The target is the H/ACA RNA-protein complex protein Gar1 from Thermogymnomonas acidicola.

Target sequence: MLMLEKCEVVSRVGQEIVVRVHNCVKMHARVFDANRREVGRVIRVFGPVASPYALVALNQQADADGLFIRC

Starting antibody Fv, numbered sequentially along each chain: VH: EVQLVESGGGLVQPGGSLRLSCAASGFTFSKYEMNWVRQAPGKGLEWVSYIFPRIPTMYYADSVKGRFTISRDNAKNSLYLQMNSLRAEDTAVYYCARLPFFDPFDPDKYYGAYWGQGTLVTVSS VL: DIVMTQSPLSLPVTPGEPASISCRSSQSLVDSDGNNHLDWYLQKPGQSPQLLIYLASNRYSGVPDRFSGSGSGTDFTLKISRVEAEDVGVYYCMQSYNSITFGQGTRLEIK

Co-folded model of the target and the binder:
């Protein structure tokens, strides 16, 4: 899958966020802002295999409501 | 030199509680997720829990969910495991571990794996 | 959870002979960069586990070159080209793709 999915943010501290993801999202998947700029990466996948979460590390300030992950 | 030193193990009755500690040194503790891994006598390794460096998010194996709580104090370079409602099957050596981690912005970078010596928890009448 | 299955569980080996250990995962361990999040550990008698191989095929610092890892996706292999007495212990594969799980362990013994 090469589609971008909007992030459902669960928690944020600084430049780390936890998001709910679909199981198509891979470890180290790229994270983008609303302007299609790469702003981060998935650094952990955890939770139930059918409905996982991801920890995302951001490399710059970004609005959590405007983040998308490549599937 | 990276060191992880566990303490707080001992003998406890079923239904009891223990708190394990892990003192970390030789690395920037606040940068790394930390793990507890246990090994029942004569058995294999079982992952128990990890905690992220700064965001207050933890994840647990199903076998300990609701009974165990992982926590950390970055100012004291310390990792903790609060174990409640202990059962005989919780009898194990408990290891504090920093497991391999890659920097997503430098994919050639690799952090090693470090394990403490372990602390024995025995749950018995 | 991702289930990790090792075989064999017991591996008696004559010194100087090769050894091979298989690890299979219930799901692919490949990340978006093509890396496999599969590590191999050795636990020698009375010791804590020590890392041998990371990301399926990379030898950790100080690990002898007789150890090699291979595989991708769901099927992984650890090989020891010539077993030495110091290689005795239990070998574990570990996935870190979603949470962390270990294989059951393979006990390598000298016969």
């Amino acid at each position: 899958m090469l589609m971008l999915e909007k992030c459902e943010v669960v928690s944020r501290v600084g430049q780390e966020i936890v998001v709910r993801v679909h199981n198509c999202v891979k470890m180290h998947a790229r994270v983008f802002d609303a302007n299609r700029r790469e702003v981060g990466r998935v650094i952990r996948v955890f939770g139930p295999v059918a409905s996982p979460y991801a920890l995302v590390a951001l490399n710059q300030q970004a609005d959590a409501d405007g983040l998308f992950i490549r599937c | 030199e990276v060191q992880l030193v566990e303490s707080g193990g001992g003998l406890v009755q079923p239904g009891g509680s223990l708190r394990l500690s892990c003192a970390a040194s030789g690395f920037t503790f606040s940068k790394y997720e930390m793990n507890w891994v246990r090994q029942a006598p004569g058995k294999g390794l079982e992952w128990v829990s990890y905690i992220f460096p700064r965001i207050p998010t933890m994840y647990y194996a199903d076998s300990v969910k609701g009974r165990f709580t992982i926590s950390r104090d970055n100012a004291k370079n310390s990792l903790y495991l609060q174990m409640n409602s202990l059962r005989a099957e919780d009898t194990a050596v408990y290891y504090c571990a920093r497991l391999p981690f890659f920097d997503p912005f430098d994919p050639d970078k690799y952090y090693g794996a470090y394990w403490g010596q372990g602390t024995l928890v025995t749950v018995s009448s | 959870d991702i289930v990790m299955t090792q075989s064999p569980l017991s591996l008696p080996v004559t010194p100087g002979e090769p050894a091979s250990i298989s690890c299979r995962s219930s799901q692919s361990l490949v990340d978006s960069d093509g890396n496999n999040h599969l590590d191999w550990y050795l636990q020698k008698p009375g010791q804590s586990p020590q890392l041998l191989i990371y990301l399926a095929s990379n030898r950790y610092s100080g690990v002898p070159d007789r150890f090699s890892g291979s595989g991708s996706g769901t099927d992984f292999t650890l090989k020891i080209s010539r077993v030495e007495a110091e290689d005795v212990g239990v070998y574990y594969c570990m996935q870190s793709y979603n949470s962390i799980t270990f294989g059951q362990g393979t006990r390598l013994e000298i016969k």

All structures and binding outcomes here are computed; none is measured.

## Trial 1: light 98

Light N98L leaves predicted binding essentially unchanged. Asparagine rests against target V45 and F46, and leucine does the same while also reaching V49. The extra nonpolar contact brings no evident gain, so the starting design remains the running best.

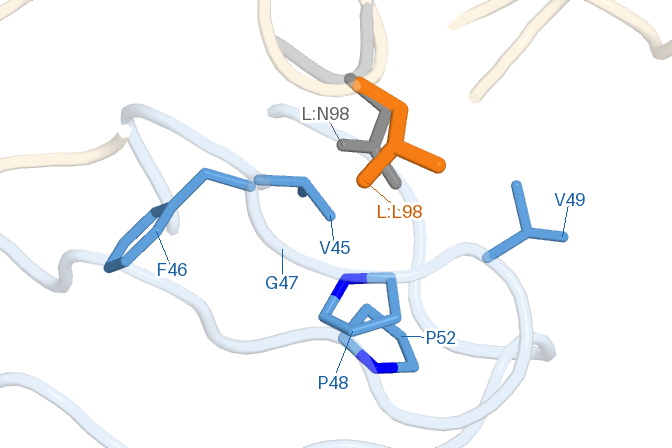
Light N98L near target V45, F46 and V49, with the old side chain gray, the new one orange and target residues blue. Only one of the repeated predictions is pictured each time, with dashes for its possible hydrogen bonds; some don't hold up in repeat predictions, and the text doesn't count them.

## Trial 2: heavy 57, light 32

Heavy T57V with light S32D is predicted to boost binding. Heavy V57 keeps threonine's contact with target F46 but loses V18. Light D32 preserves the backbone hydrogen bond to target M27 and trades serine's other hydrogen bonds for packing on A29 and a salt bridge with R70. That charge pairing plausibly helps, though neither replacement is tested alone. Both enter the running best.

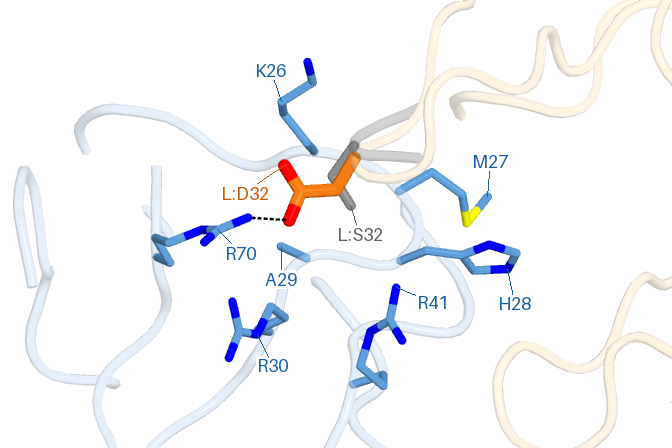
Light S32D beside target M27, A29 and R70.

## Trial 3: heavy 55 and 102, light 32

Heavy I55L, heavy F102P and light D32K are strongly disfavored by the calculation. Lysine removes the salt bridge and brings positive charge toward target R70, a likely cost. Proline keeps a backbone hydrogen bond to target H28 but loses phenylalanine's packing there. Leucine still covers target S11, R12 and V13, adding E16.

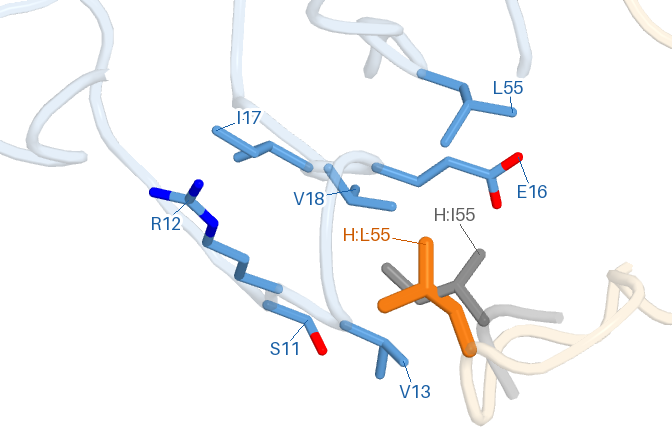
Heavy I55L beside target S11, R12, V13 and E16.

## Trial 4: light 96 and 97

Together, light S96P and Y97L are expected to reduce affinity. Leucine still touches target M27 but lacks tyrosine's hydrogen bond to its backbone and its contact with K26. Proline gains a backbone hydrogen bond to target R44, while light S99 loses its own to target V45, suggesting that the loop sits differently.

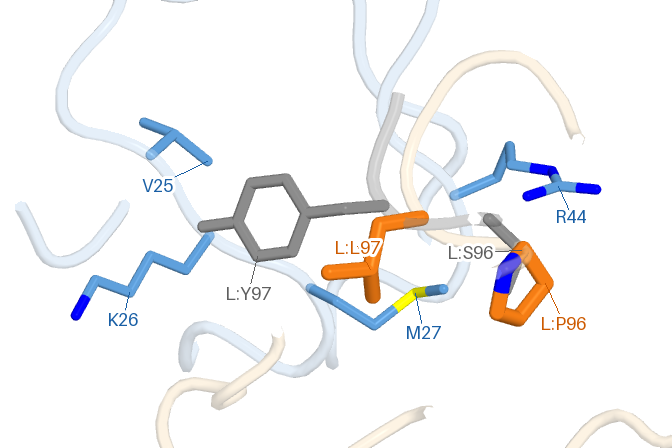
Light S96P and Y97L near target K26, M27 and R44.

## Trial 5: heavy 101 and 102, light 98

With heavy F101R, heavy F102N and light N98R, predicted binding hardly moves. Heavy R101 swaps packing on target I43 and R44 for a like charge near R44, heavy N102 only grazes target H28, and light R98 loses target F46. Heavy P104 gains a backbone hydrogen bond to target R41, but the contacts do not explain why these losses are tolerated. The running best stays.

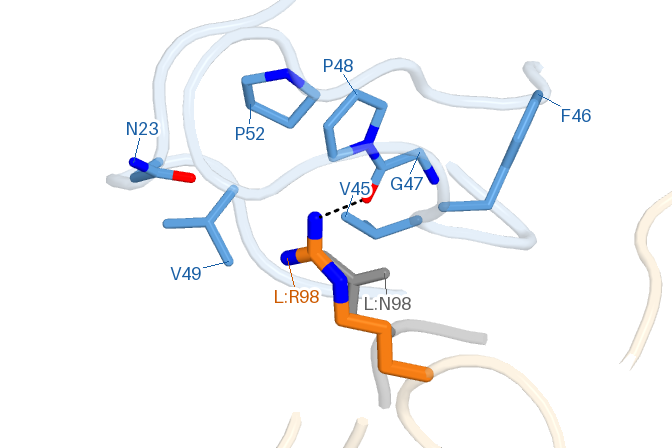
Light N98R near target V45, F46 and G47.

## Trial 6: heavy 104 and 105, light 98

The calculation disfavors heavy P104L, heavy F105P and light N98Q. Heavy P104 and F105 together cover target H28, G40, R41, I43, A57 and N59, whereas neither new residue holds a steady contact. Glutamine preserves asparagine's interactions, so the heavy loop is the likelier cause.

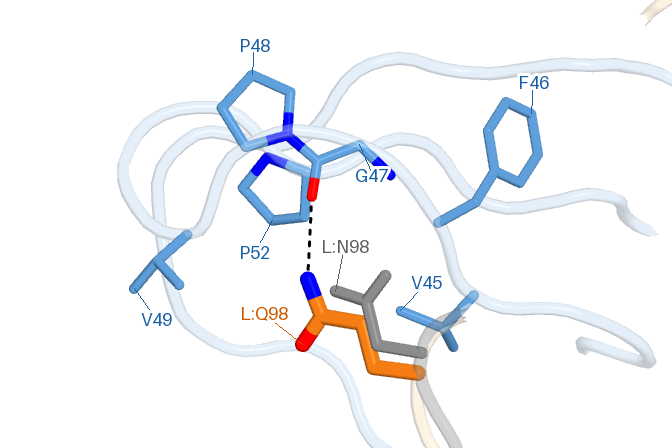
Light N98Q beside target V45, F46 and G47.

## Trial 7: heavy 52 and 59, light 27

Heavy F52M, heavy Y59N and light Q27V are predicted to diminish binding sharply. Both original aromatic rings lie against target F46. Methionine keeps target R44 and L55 but misses F46, and asparagine scarcely reaches it. Uncovering this hydrophobic side chain probably matters more than losing light Q27's marginal contact with target V49.

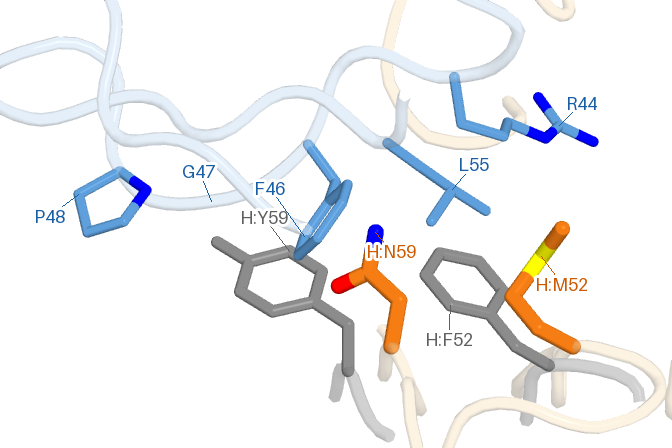
Heavy F52M and Y59N around target R44, F46 and L55.

## Trial 8: light 32, 97 and 98

Light D32S, Y97F and N98Q are expected to reduce affinity. Serine gives up the salt bridge with target R70. Phenylalanine still packs against target K26 and M27 but has no hydroxyl for the hydrogen bond to M27's backbone. Glutamine's added contacts with target P48 and V49 apparently fail to compensate.

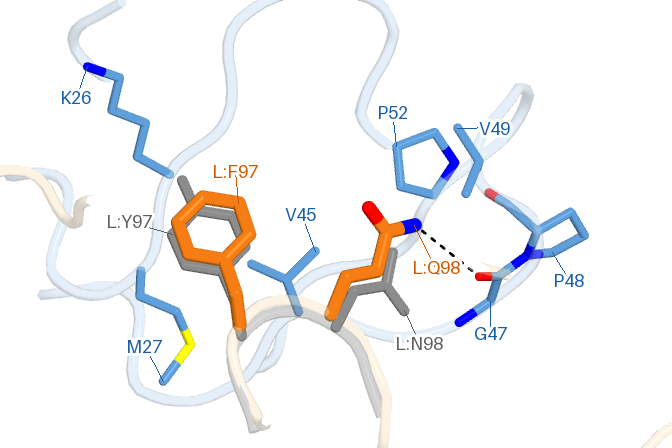
Light Y97F and N98Q near target M27, G47, P48 and V49.

## Trial 9: heavy 57, light 32 and 99

Heavy V57Y, light D32Y and light S99T are disfavored by the calculation. Each touches more of the target: heavy Y57 adds S11 and V18, light T99 adds F46, and light Y32 spreads over H28, A29, R30 and R70. The salt bridge with R70 disappears, however, hinting that charge pairing there outweighs added bulk.

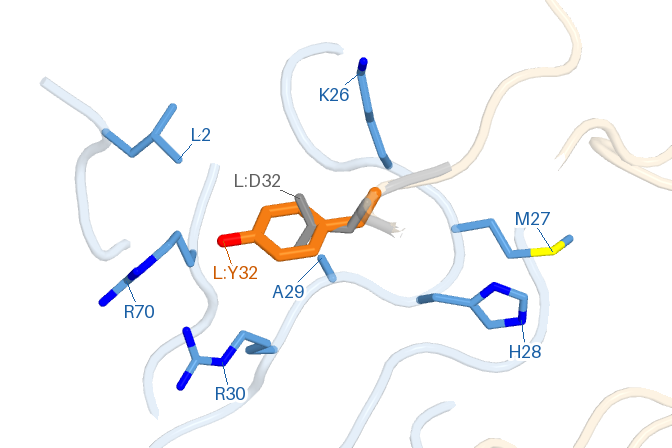
Light D32Y against target H28, A29, R30 and R70.

## Trial 10: heavy 33

Heavy E33M is predicted to diminish binding. Glutamate forms a salt bridge with target R44, whereas methionine only packs against it. This flexible side chain apparently does not repay the lost interaction.

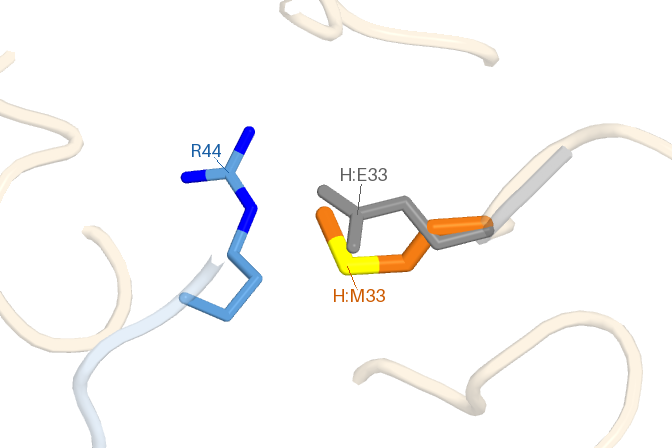
Heavy E33M beside target R44.

## Trial 11: heavy 32, 58 and 102

Heavy Y32H, M58E and F102L are expected to enhance affinity. Positions 32 and 58 make no steady target contact before or after. Leucine retains phenylalanine's packing and backbone hydrogen bond with target H28. Elsewhere, heavy V57 regains target V18 and heavy F101 loses target R44. These contacts offer no clear explanation, but all three replacements join the running best.

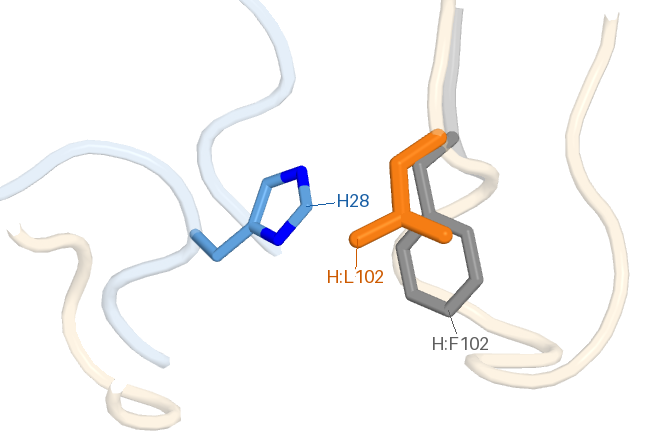
Heavy F102L against target H28.

## Trial 12: heavy 33

The calculation favors heavy E33L, which is carried forward. Leucine gives up the salt bridge but packs against target R44, and heavy F101 returns to that arginine while heavy V57 leaves target V18. Since methionine fared worse, nonpolar character alone seems insufficient. Leucine's branched shape may fit arginine's aliphatic stem better, although the two were tried in different backgrounds.

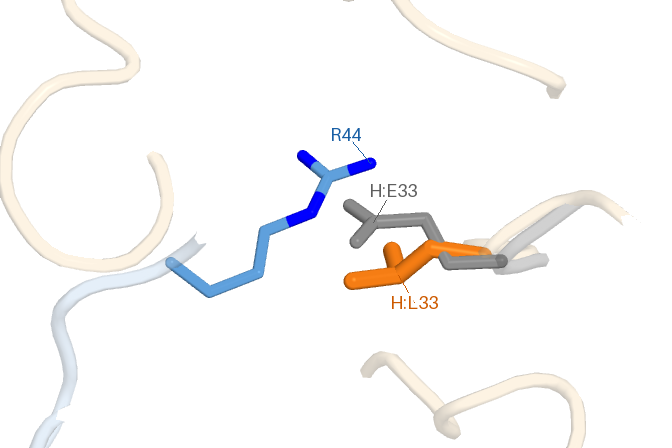
Heavy E33L beside target R44.

## Trial 13: heavy 57, light 33

Pairing heavy V57A with light D33S is predicted to diminish binding. Alanine seems too short to reach target F46, and serine cannot reproduce aspartate's salt bridge with target R41. Heavy P104 also loses its backbone hydrogen bond to R41. Either replacement could be responsible.

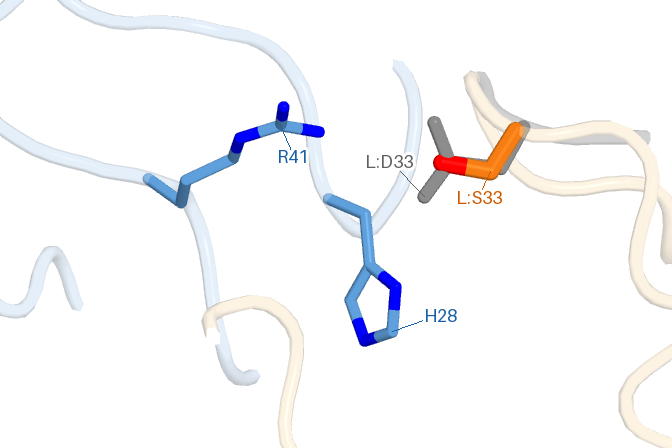
Light D33S near target H28 and R41.

## Trial 14: heavy 55, 102 and 105

Heavy I55L, L102T and F105E are expected to reduce affinity greatly. Glutamate forms a salt bridge with target R41 but abandons phenylalanine's packing across G40, R41, A57 and N59, probably a poor exchange. Leucine trades target V18 for E16, while threonine preserves the contacts with target H28.

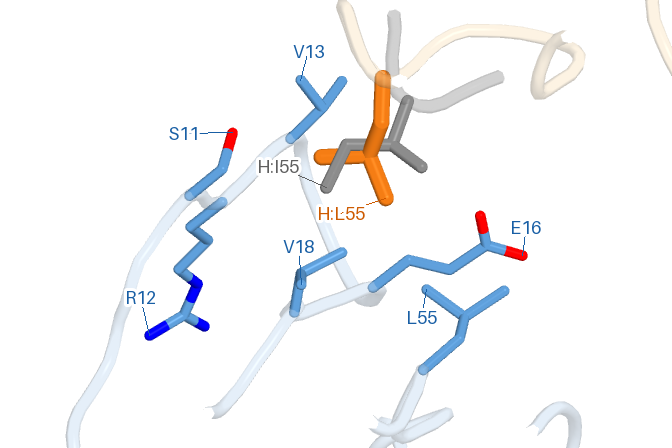
Heavy I55L near target V13, E16 and V18.

## Trial 15: heavy 102, light 33

Heavy L102P with light D33T is strongly disfavored by the calculation. Proline loses leucine's packing and backbone hydrogen bond with target H28, and threonine loses the salt bridge with target R41. Heavy P104 also leaves R41, suggesting a wider disturbance of the loop.

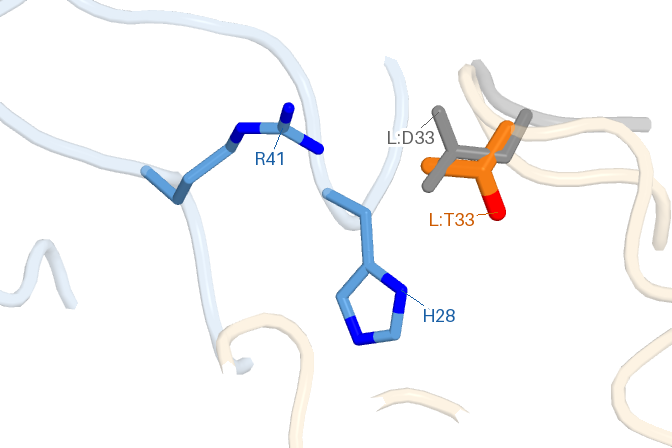
Light D33T near target H28 and R41.

## What Gar1 wants from a binder

The overall best is the design from trial 12, carrying heavy Y32H, E33L, T57V, M58E and F102L, plus light S32D. It is predicted to bind far better than the start, with a confidently modelled interface.

Final sequence: VH: EVQLVESGGGLVQPGGSLRLSCAASGFTFSKHLMNWVRQAPGKGLEWVSYIFPRIPVEYYADSVKGRFTISRDNAKNSLYLQMNSLRAEDTAVYYCARLPFLDPFDPDKYYGAYWGQGTLVTVSS VL: DIVMTQSPLSLPVTPGEPASISCRSSQSLVDDDGNNHLDWYLQKPGQSPQLLIYLASNRYSGVPDRFSGSGSGTDFTLKISRVEAEDVGVYYCMQSYNSITFGQGTRLEIK

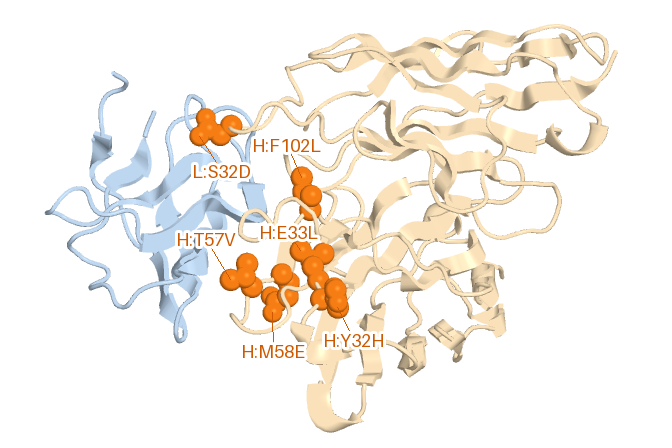
The final complex, with the target pale blue, the binder pale orange and side chains that differ from the start as orange spheres.

Most replacements come in groups, so preferences at single positions are largely inferred. The predictions favor aromatic heavy F52 and Y59, supported by V57, around target F46, and heavy I55 against target S11, R12, V13 and V18. They also favor heavy P104 and F105 covering the surface around target R41, and light Y97 hydrogen bonding to the backbone of target M27.

The target's arginines call for different partners. R70 and R41 appear to suit aspartates at light 32 and 33, whereas R44 does best with leucine at heavy 33. Light 98 appears tolerant, and extra contacts there bring no clear benefit.

The predictions argue against methionine at heavy 33, proline at heavy 102, removing either of those light aspartates, and giving up the aromatic rings at heavy 52, 59 or 105.